A binder at this site has two chemical problems to solve: satisfying the backbone hydrogen bonds of an exposed strand, and covering a neighbouring helical surface that mixes nonpolar and charged side chains. The target is a bacterial plasmid stabilisation system protein, and the binder is a nanobody. All structures and binding effects here are computed, not measured.

Target: MYQIRILDEATNELSRLDKTVAKQIAKRITWLAENFDNIRPEPLSANLAGFYKLRVGDYRVVYEVFDTERCLIIHKIGHRREVYR

Starting nanobody: EVQLVESGGGLVQAGGSLRLSCAASGFTFSRAVMGWYRQAPGKQRVVVASILLGILAYYSNSVKGRFTISRDNAKNTVYLQMNSLKPEDTAVYYCAKEKEFYFGEIRPTYYYWGQGTQVTVSS

Modelled complex:
Amino acid sequence: MYQIRILDEATNELSRLDKTVAKQIAKRITWLAENFDNIRPEPLSANLAGFYKLRVGDYRVVYEVFDTERCLIIHKIGHRREVYR
Amino acid sequence: EVQLVESGGGLVQAGGSLRLSCAASGFTFSRAVMGWYRQAPGKQRVVVASILLGILAYYSNSVKGRFTISRDNAKNTVYLQMNSLKPEDTAVYYCAKEKEFYFGEIRPTYYYWGQGTQVTVSS
């Protein structure tokens, strides 16, 4: 199982979301940590190369993977139209 | 000034229950990551549980299924409900304001601690 670190920006973004949506996103983040060894992460490209996305309905979780430390770092959470900037 | 005041500790028989409370002040509680840690005699302080916004909680394996962390933003209070207590749960329990949420045992940084409350579980 991977460990997860949620950065302050992502926490703030979660706090602004509807509670039902935020709970759904949190559930998928937990699922990601528990299942990361058995999934194929979806990479981002261009100016976000090195990051990955987790899809939760119309929302995205942008994260970074540190395999040696077995840690996922959650950088941003937002609507798919906004989260990439 | 950040203040964290734990209460609710005591002596309890194995199999019993306790509810710990932590009254918080001096910061914006509703966005804060809060946690419970414990320190048994001669051991290092270790995570018991932490809570993100009331929507996600982490529990150490030793307490998962028996302990529940919760928060009440209206009262600026975080709770730890401890059920099915075992002698191994004997420790001083500390409330903490954490810098960031961690889902896992590794805790590289935290800001503030309370004074702690003693929990003693007799067989």

Numbering is sequential along each chain, not by antibody convention. The nanobody's CDR2 loop lies against the helical surface, while its CDR3 residues Phe101 and Phe103 pair backbone to backbone with target Ile6 and Ile4. Each design modifies the reference, the best design so far, initially the starting nanobody.

## Design 1

Would mutating leucine 53 to valine and phenylalanine 101 to leucine hurt binding?

Prediction: Yes, badly. In the reference, binder Leu53 covers target Thr11, Leu14 and Ser15, and binder Phe101 rests against target Ile6. Smaller side chains may leave gaps, but the variant cannot be placed reliably, so this is conjecture.

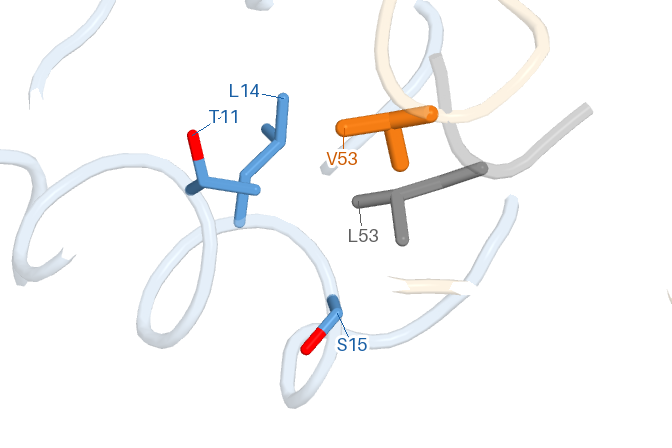
Leucine 53 to valine, old side chain gray and new orange, with target Thr11, Leu14 and Ser15 in blue. The close-ups each come from a single predicted structure, whose polar contacts are dashed; some don't hold up in repeat predictions, and the text doesn't count them.

## Design 2

Rank valine 33 to threonine plus glutamate 100 to aspartate against the reference: which binds more strongly?

Prediction: The variant appears stronger and becomes the reference. Binder Asp100 keeps glutamate's salt bridge to target Arg5 and contact with Leu7, adding a hydrogen bond to the target's Asp8 backbone. The shorter acid may fit better, although binder Thr33, in CDR1, newly grazes target Thr11 and could contribute.

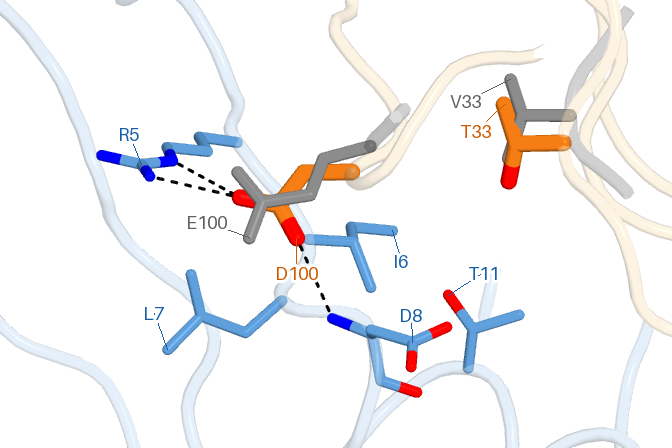
Glutamate 100 to aspartate and valine 33 to threonine, near target Arg5, Asp8 and Thr11.

## Design 3

In what direction, if any, would phenylalanine 101 to threonine plus phenylalanine 103 to isoleucine move binding?

Prediction: Sharply downward. The binder's two rings cover target Ile6, Met1, Ile4 and Thr30. Smaller, branched replacements may shield this mostly nonpolar patch poorly, but no dependable complex emerges to confirm it.

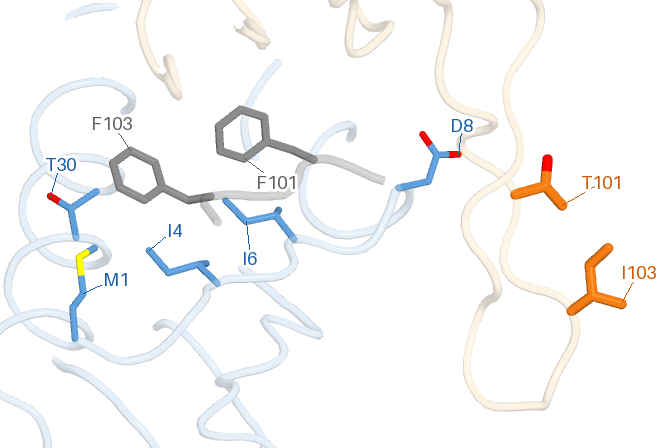
Phenylalanine 101 to threonine and phenylalanine 103 to isoleucine, overlaid on the reference pose near target Ile4, Ile6 and Thr30.

## Design 4

Does leucine 56 to isoleucine plus phenylalanine 103 to leucine compromise binding?

Prediction: Yes, severely. Both binder positions lose target Thr30 while keeping their other contacts, and binder Ile55 loses target Lys19. Uncovering Thr30 from both loops plausibly explains the drop, though neither mutation can be blamed alone.

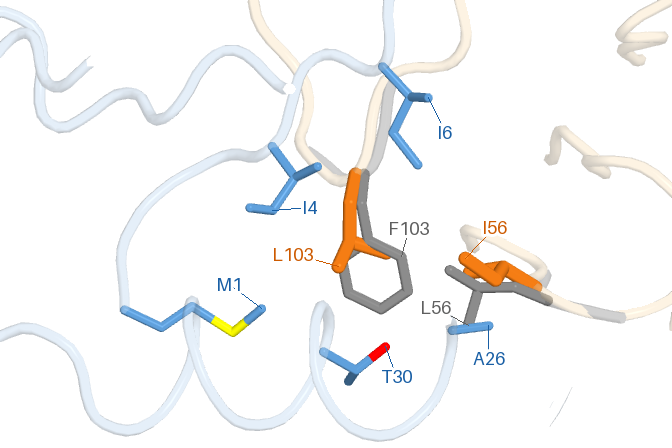
Leucine 56 to isoleucine and phenylalanine 103 to leucine, near target Ile4, Ala26 and Thr30.

## Design 5

In which direction does isoleucine 55 to proline plus glutamate 105 to aspartate push binding?

Prediction: Far downward. Binder Ile55 lies across target Lys19, Ala22, Lys23 and Ala26, whereas binder Glu105 only brushes target Gln3. Proline's constrained backbone might distort CDR2, but the variant's placement is too uncertain to tell.

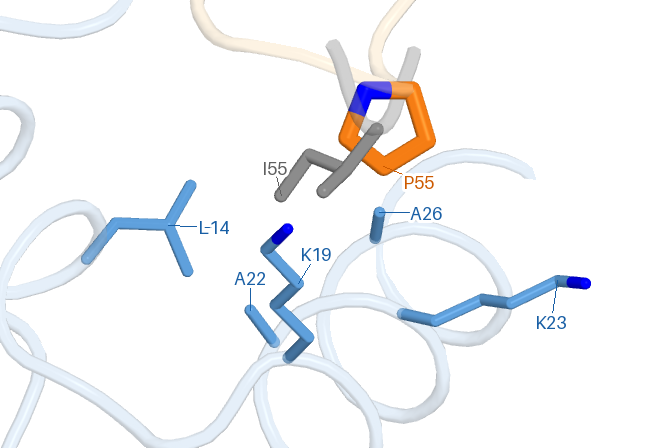
Isoleucine 55 to proline, near target Lys19, Ala22, Lys23 and Ala26.

## Design 6

Would threonine 33 to asparagine plus aspartate 100 to isoleucine hurt binding?

Prediction: Yes, it should hurt greatly. Isoleucine cannot reproduce binder Asp100's salt bridge to target Arg5, probably a greater loss than binder Thr33's faint contact with target Thr11. The new contacts cannot be modelled reliably.

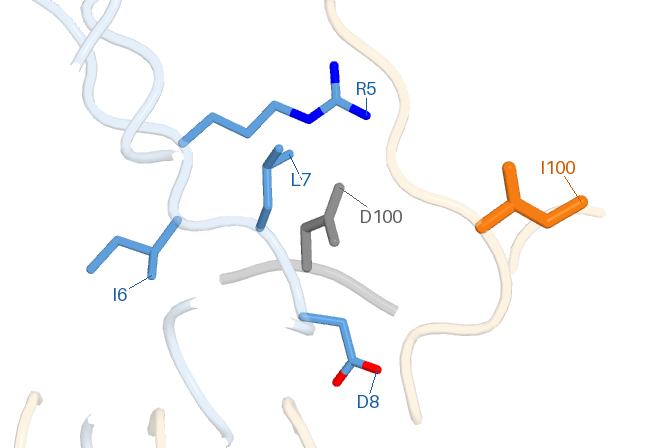
Aspartate 100 to isoleucine, overlaid on the reference pose near target Arg5, Leu7 and Asp8.

## Design 7

Rank glycine 54 to aspartate plus phenylalanine 103 to leucine against the reference: which binds more strongly?

Prediction: The variant appears stronger, and both mutations carry forward. Where glycine had no lasting contact, binder Asp54 forms a salt bridge with target Lys19, a plausible source of the gain. Binder Asp100 also reaches target Ile6, while binder Ile55 and Leu56 release target Lys19 and Thr30, respectively. Unlike in Design 4, binder Leu103 retains target Thr30, so leucine's fit seems to depend on its surroundings.

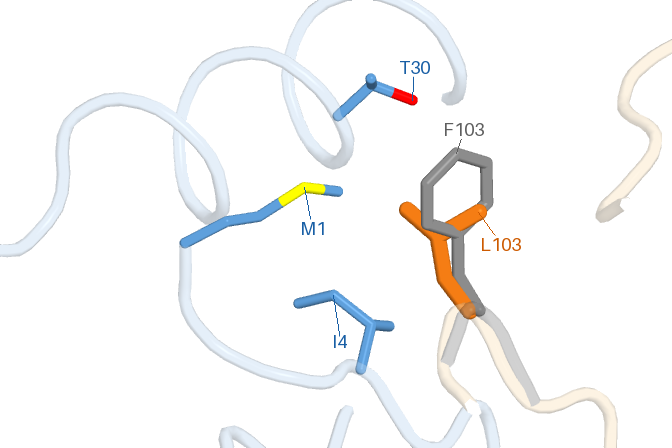
Phenylalanine 103 to leucine, near target Met1, Ile4 and Thr30.

## Design 8

In what direction, if any, would isoleucine 55 to tyrosine plus isoleucine 106 to leucine move binding?

Prediction: Steeply downward. Binder Leu106 adds contact with target Gln3, but binder positions 55, 53 and 100 lose target Leu14, Thr11 and Ile6, respectively. The bulky tyrosine may keep the loops from settling closely.

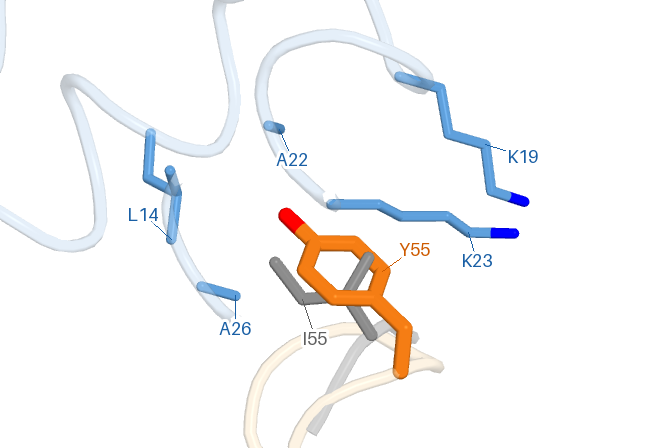
Isoleucine 55 to tyrosine, near target Leu14, Ala22, Lys23 and Ala26.

## Design 9

Does glutamate 98 to leucine plus isoleucine 106 to methionine compromise binding?

Prediction: No, it is an improvement and becomes the reference. Binder Met106 keeps the backbone hydrogen bond to target Gln3 and now nestles against target Gln3, Ile4, Arg5 and Cys71, probably thanks to its long, flexible chain. Binder position 98 has no lasting contact before or after, but could act indirectly: neighbouring Lys99 gains a salt bridge to target Asp8, although binder Asp100 now sits near that same negative charge.

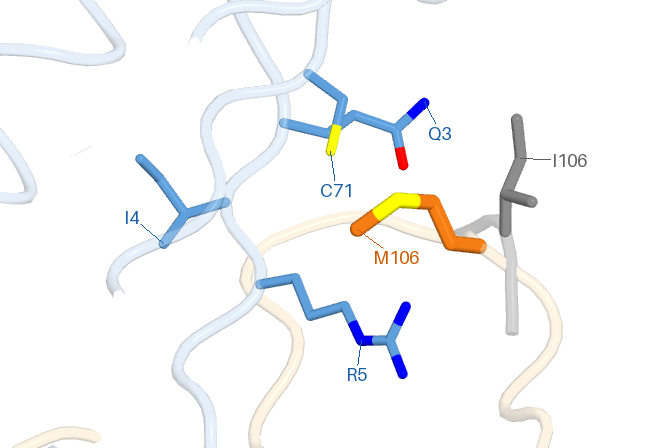
Isoleucine 106 to methionine, near target Gln3, Ile4, Arg5 and Cys71.

## Design 10

In which direction does leucine 53 to tyrosine plus aspartate 100 to tryptophan push binding?

Prediction: Strongly downward. Both aromatics form hydrogen bonds, but binder Tyr53 loses target Leu14, and binder Trp100 loses target Ile6 and the Arg5 salt bridge. Extra bulk apparently cannot replace close fit and charge pairing.

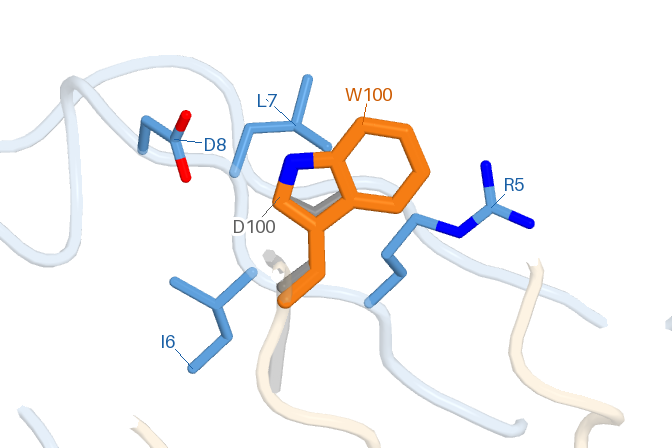
Aspartate 100 to tryptophan, near target Arg5, Ile6, Leu7 and Asp8.

## Design 11

Would glutamate 105 to arginine plus methionine 106 to tyrosine hurt binding?

Prediction: Yes, it is expected to hurt. Both binder positions keep their backbone hydrogen bonds to target Gln3, but methionine's side-chain contacts vanish, as does binder Lys99's bridge to target Asp8. A rigid ring may be unable to follow methionine's path.

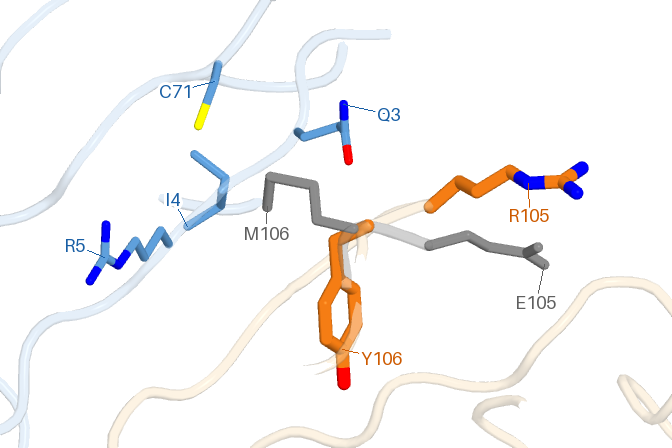
Glutamate 105 to arginine and methionine 106 to tyrosine, near target Gln3, Arg5 and Cys71.

## Design 12

Rank threonine 33 to serine plus aspartate 100 to asparagine against the reference: which binds more strongly?

Prediction: The reference, by far. Binder Asn100 touches the same target residues, but offers target Arg5 a hydrogen bond instead of a salt bridge. Since asparagine resembles aspartate in shape, charge is the likely difference. However, binder position 33 and Arg31 also lose target Thr11 and Ser15, respectively.

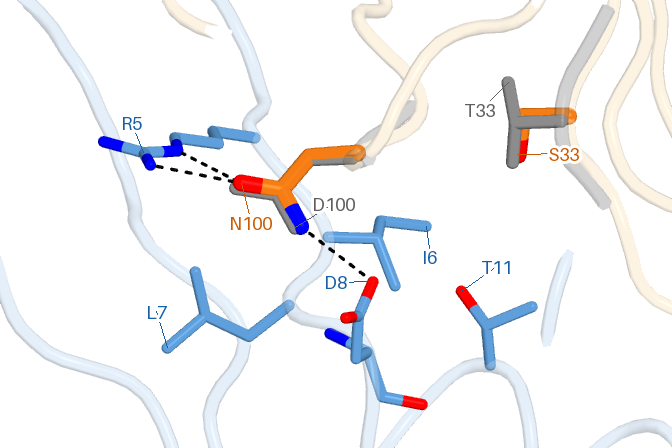
Threonine 33 to serine and aspartate 100 to asparagine, near target Arg5, Asp8 and Thr11.

## Design 13

In what direction, if any, would aspartate 54 to threonine plus tyrosine 110 to arginine move binding?

Prediction: Far downward. Neutral threonine cannot keep binder Asp54's salt bridge to target Lys19. Binder Tyr110 has no persistent target contact but might support CDR3. Without a trustworthy model of the complex, the cause stays open.

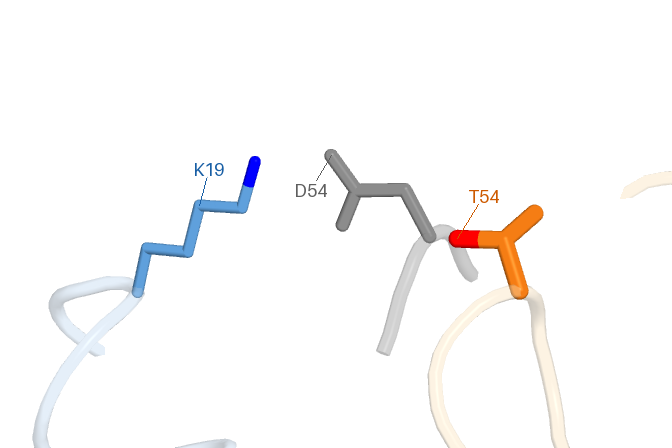
Aspartate 54 to threonine, near target Lys19.

## Design 14

Does isoleucine 55 to valine plus threonine 109 to isoleucine compromise binding?

Prediction: No, it roughly matches the reference, which stays. Binder Val55 still covers target Ala22, Lys23 and Ala26, suggesting that a smaller aliphatic group suffices. Binder Ile109 now skims target Arg5 and binder Leu52 reaches target Leu14, without evident net benefit.

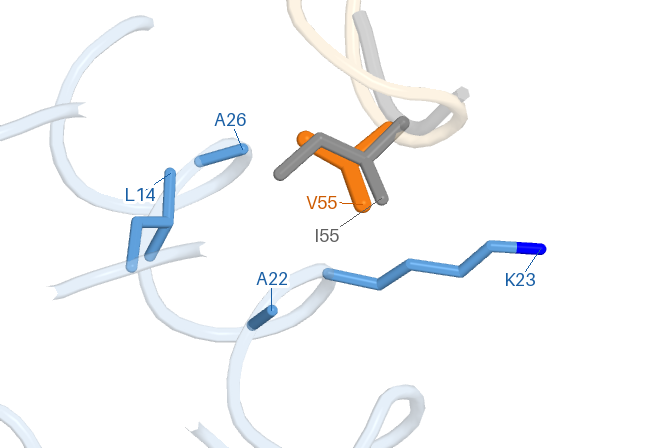
Isoleucine 55 to valine, near target Ala22, Lys23 and Ala26.

## Design 15

In which direction does tyrosine 102 to glutamate plus methionine 106 to threonine push binding?

Prediction: Sharply downward. Binder position 102 trades its hydrogen bond with target Arg5 for a salt bridge. However, binder Thr106 scarcely reaches target Gln3 and Arg5, and binder Lys99 loses target Asp8. These losses seem to outweigh the new charge pair.

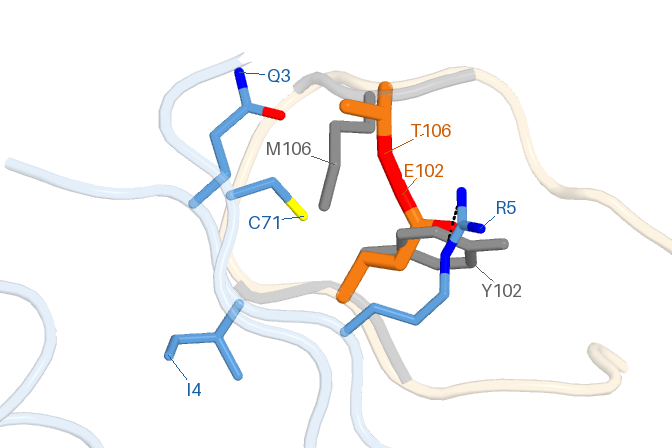
Tyrosine 102 to glutamate and methionine 106 to threonine, near target Gln3, Arg5 and Cys71.

## Design 16

Would leucine 52 to isoleucine plus tyrosine 110 to methionine hurt binding?

Prediction: Yes, it should hurt. Binder Ile52 keeps target Thr11 and adds target Ile6, while binder position 110 stays off the interface. The contacts do not explain this decline.

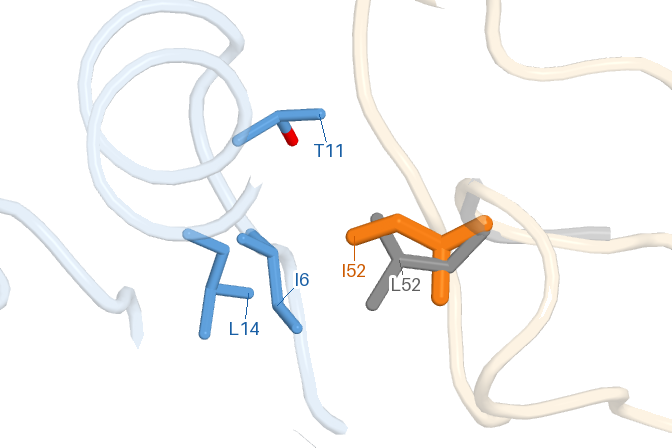
Leucine 52 to isoleucine, near target Ile6, Thr11 and Leu14.

## What this target wants

Design 9 is best overall, predicted to bind far better than the start. It carries Thr33, Asp54, Leu98, Asp100, Leu103 and Met106.

Final nanobody: EVQLVESGGGLVQAGGSLRLSCAASGFTFSRATMGWYRQAPGKQRVVVASILLDILAYYSNSVKGRFTISRDNAKNTVYLQMNSLKPEDTAVYYCAKLKDFYLGEMRPTYYYWGQGTQVTVSS

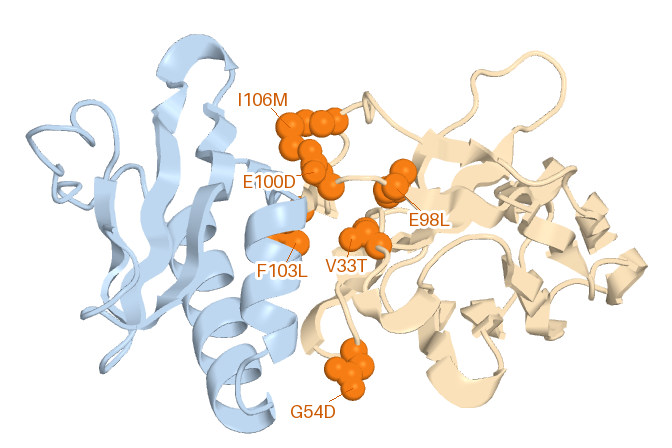
The final complex, target pale blue and binder pale orange, with mutated side chains as orange spheres.

Along the strand, the predictions favor backbone pairing through binder positions 101 and 103, with sizeable nonpolar side chains: phenylalanine at 101, and phenylalanine or, in suitable surroundings, leucine at 103. They also favor a short acid at 100 facing target Arg5, and flexible methionine at 106.

Along the helix, they favor binder leucines at 52, 53 and 56, isoleucine or valine at 55, and aspartate at 54 facing target Lys19.

They disfavor neutralising either acid, placing tyrosine at 53, 55 or 106, introducing proline at 55, or shortening 106 to threonine. Because the mutations come in pairs, each single-position preference remains an inference.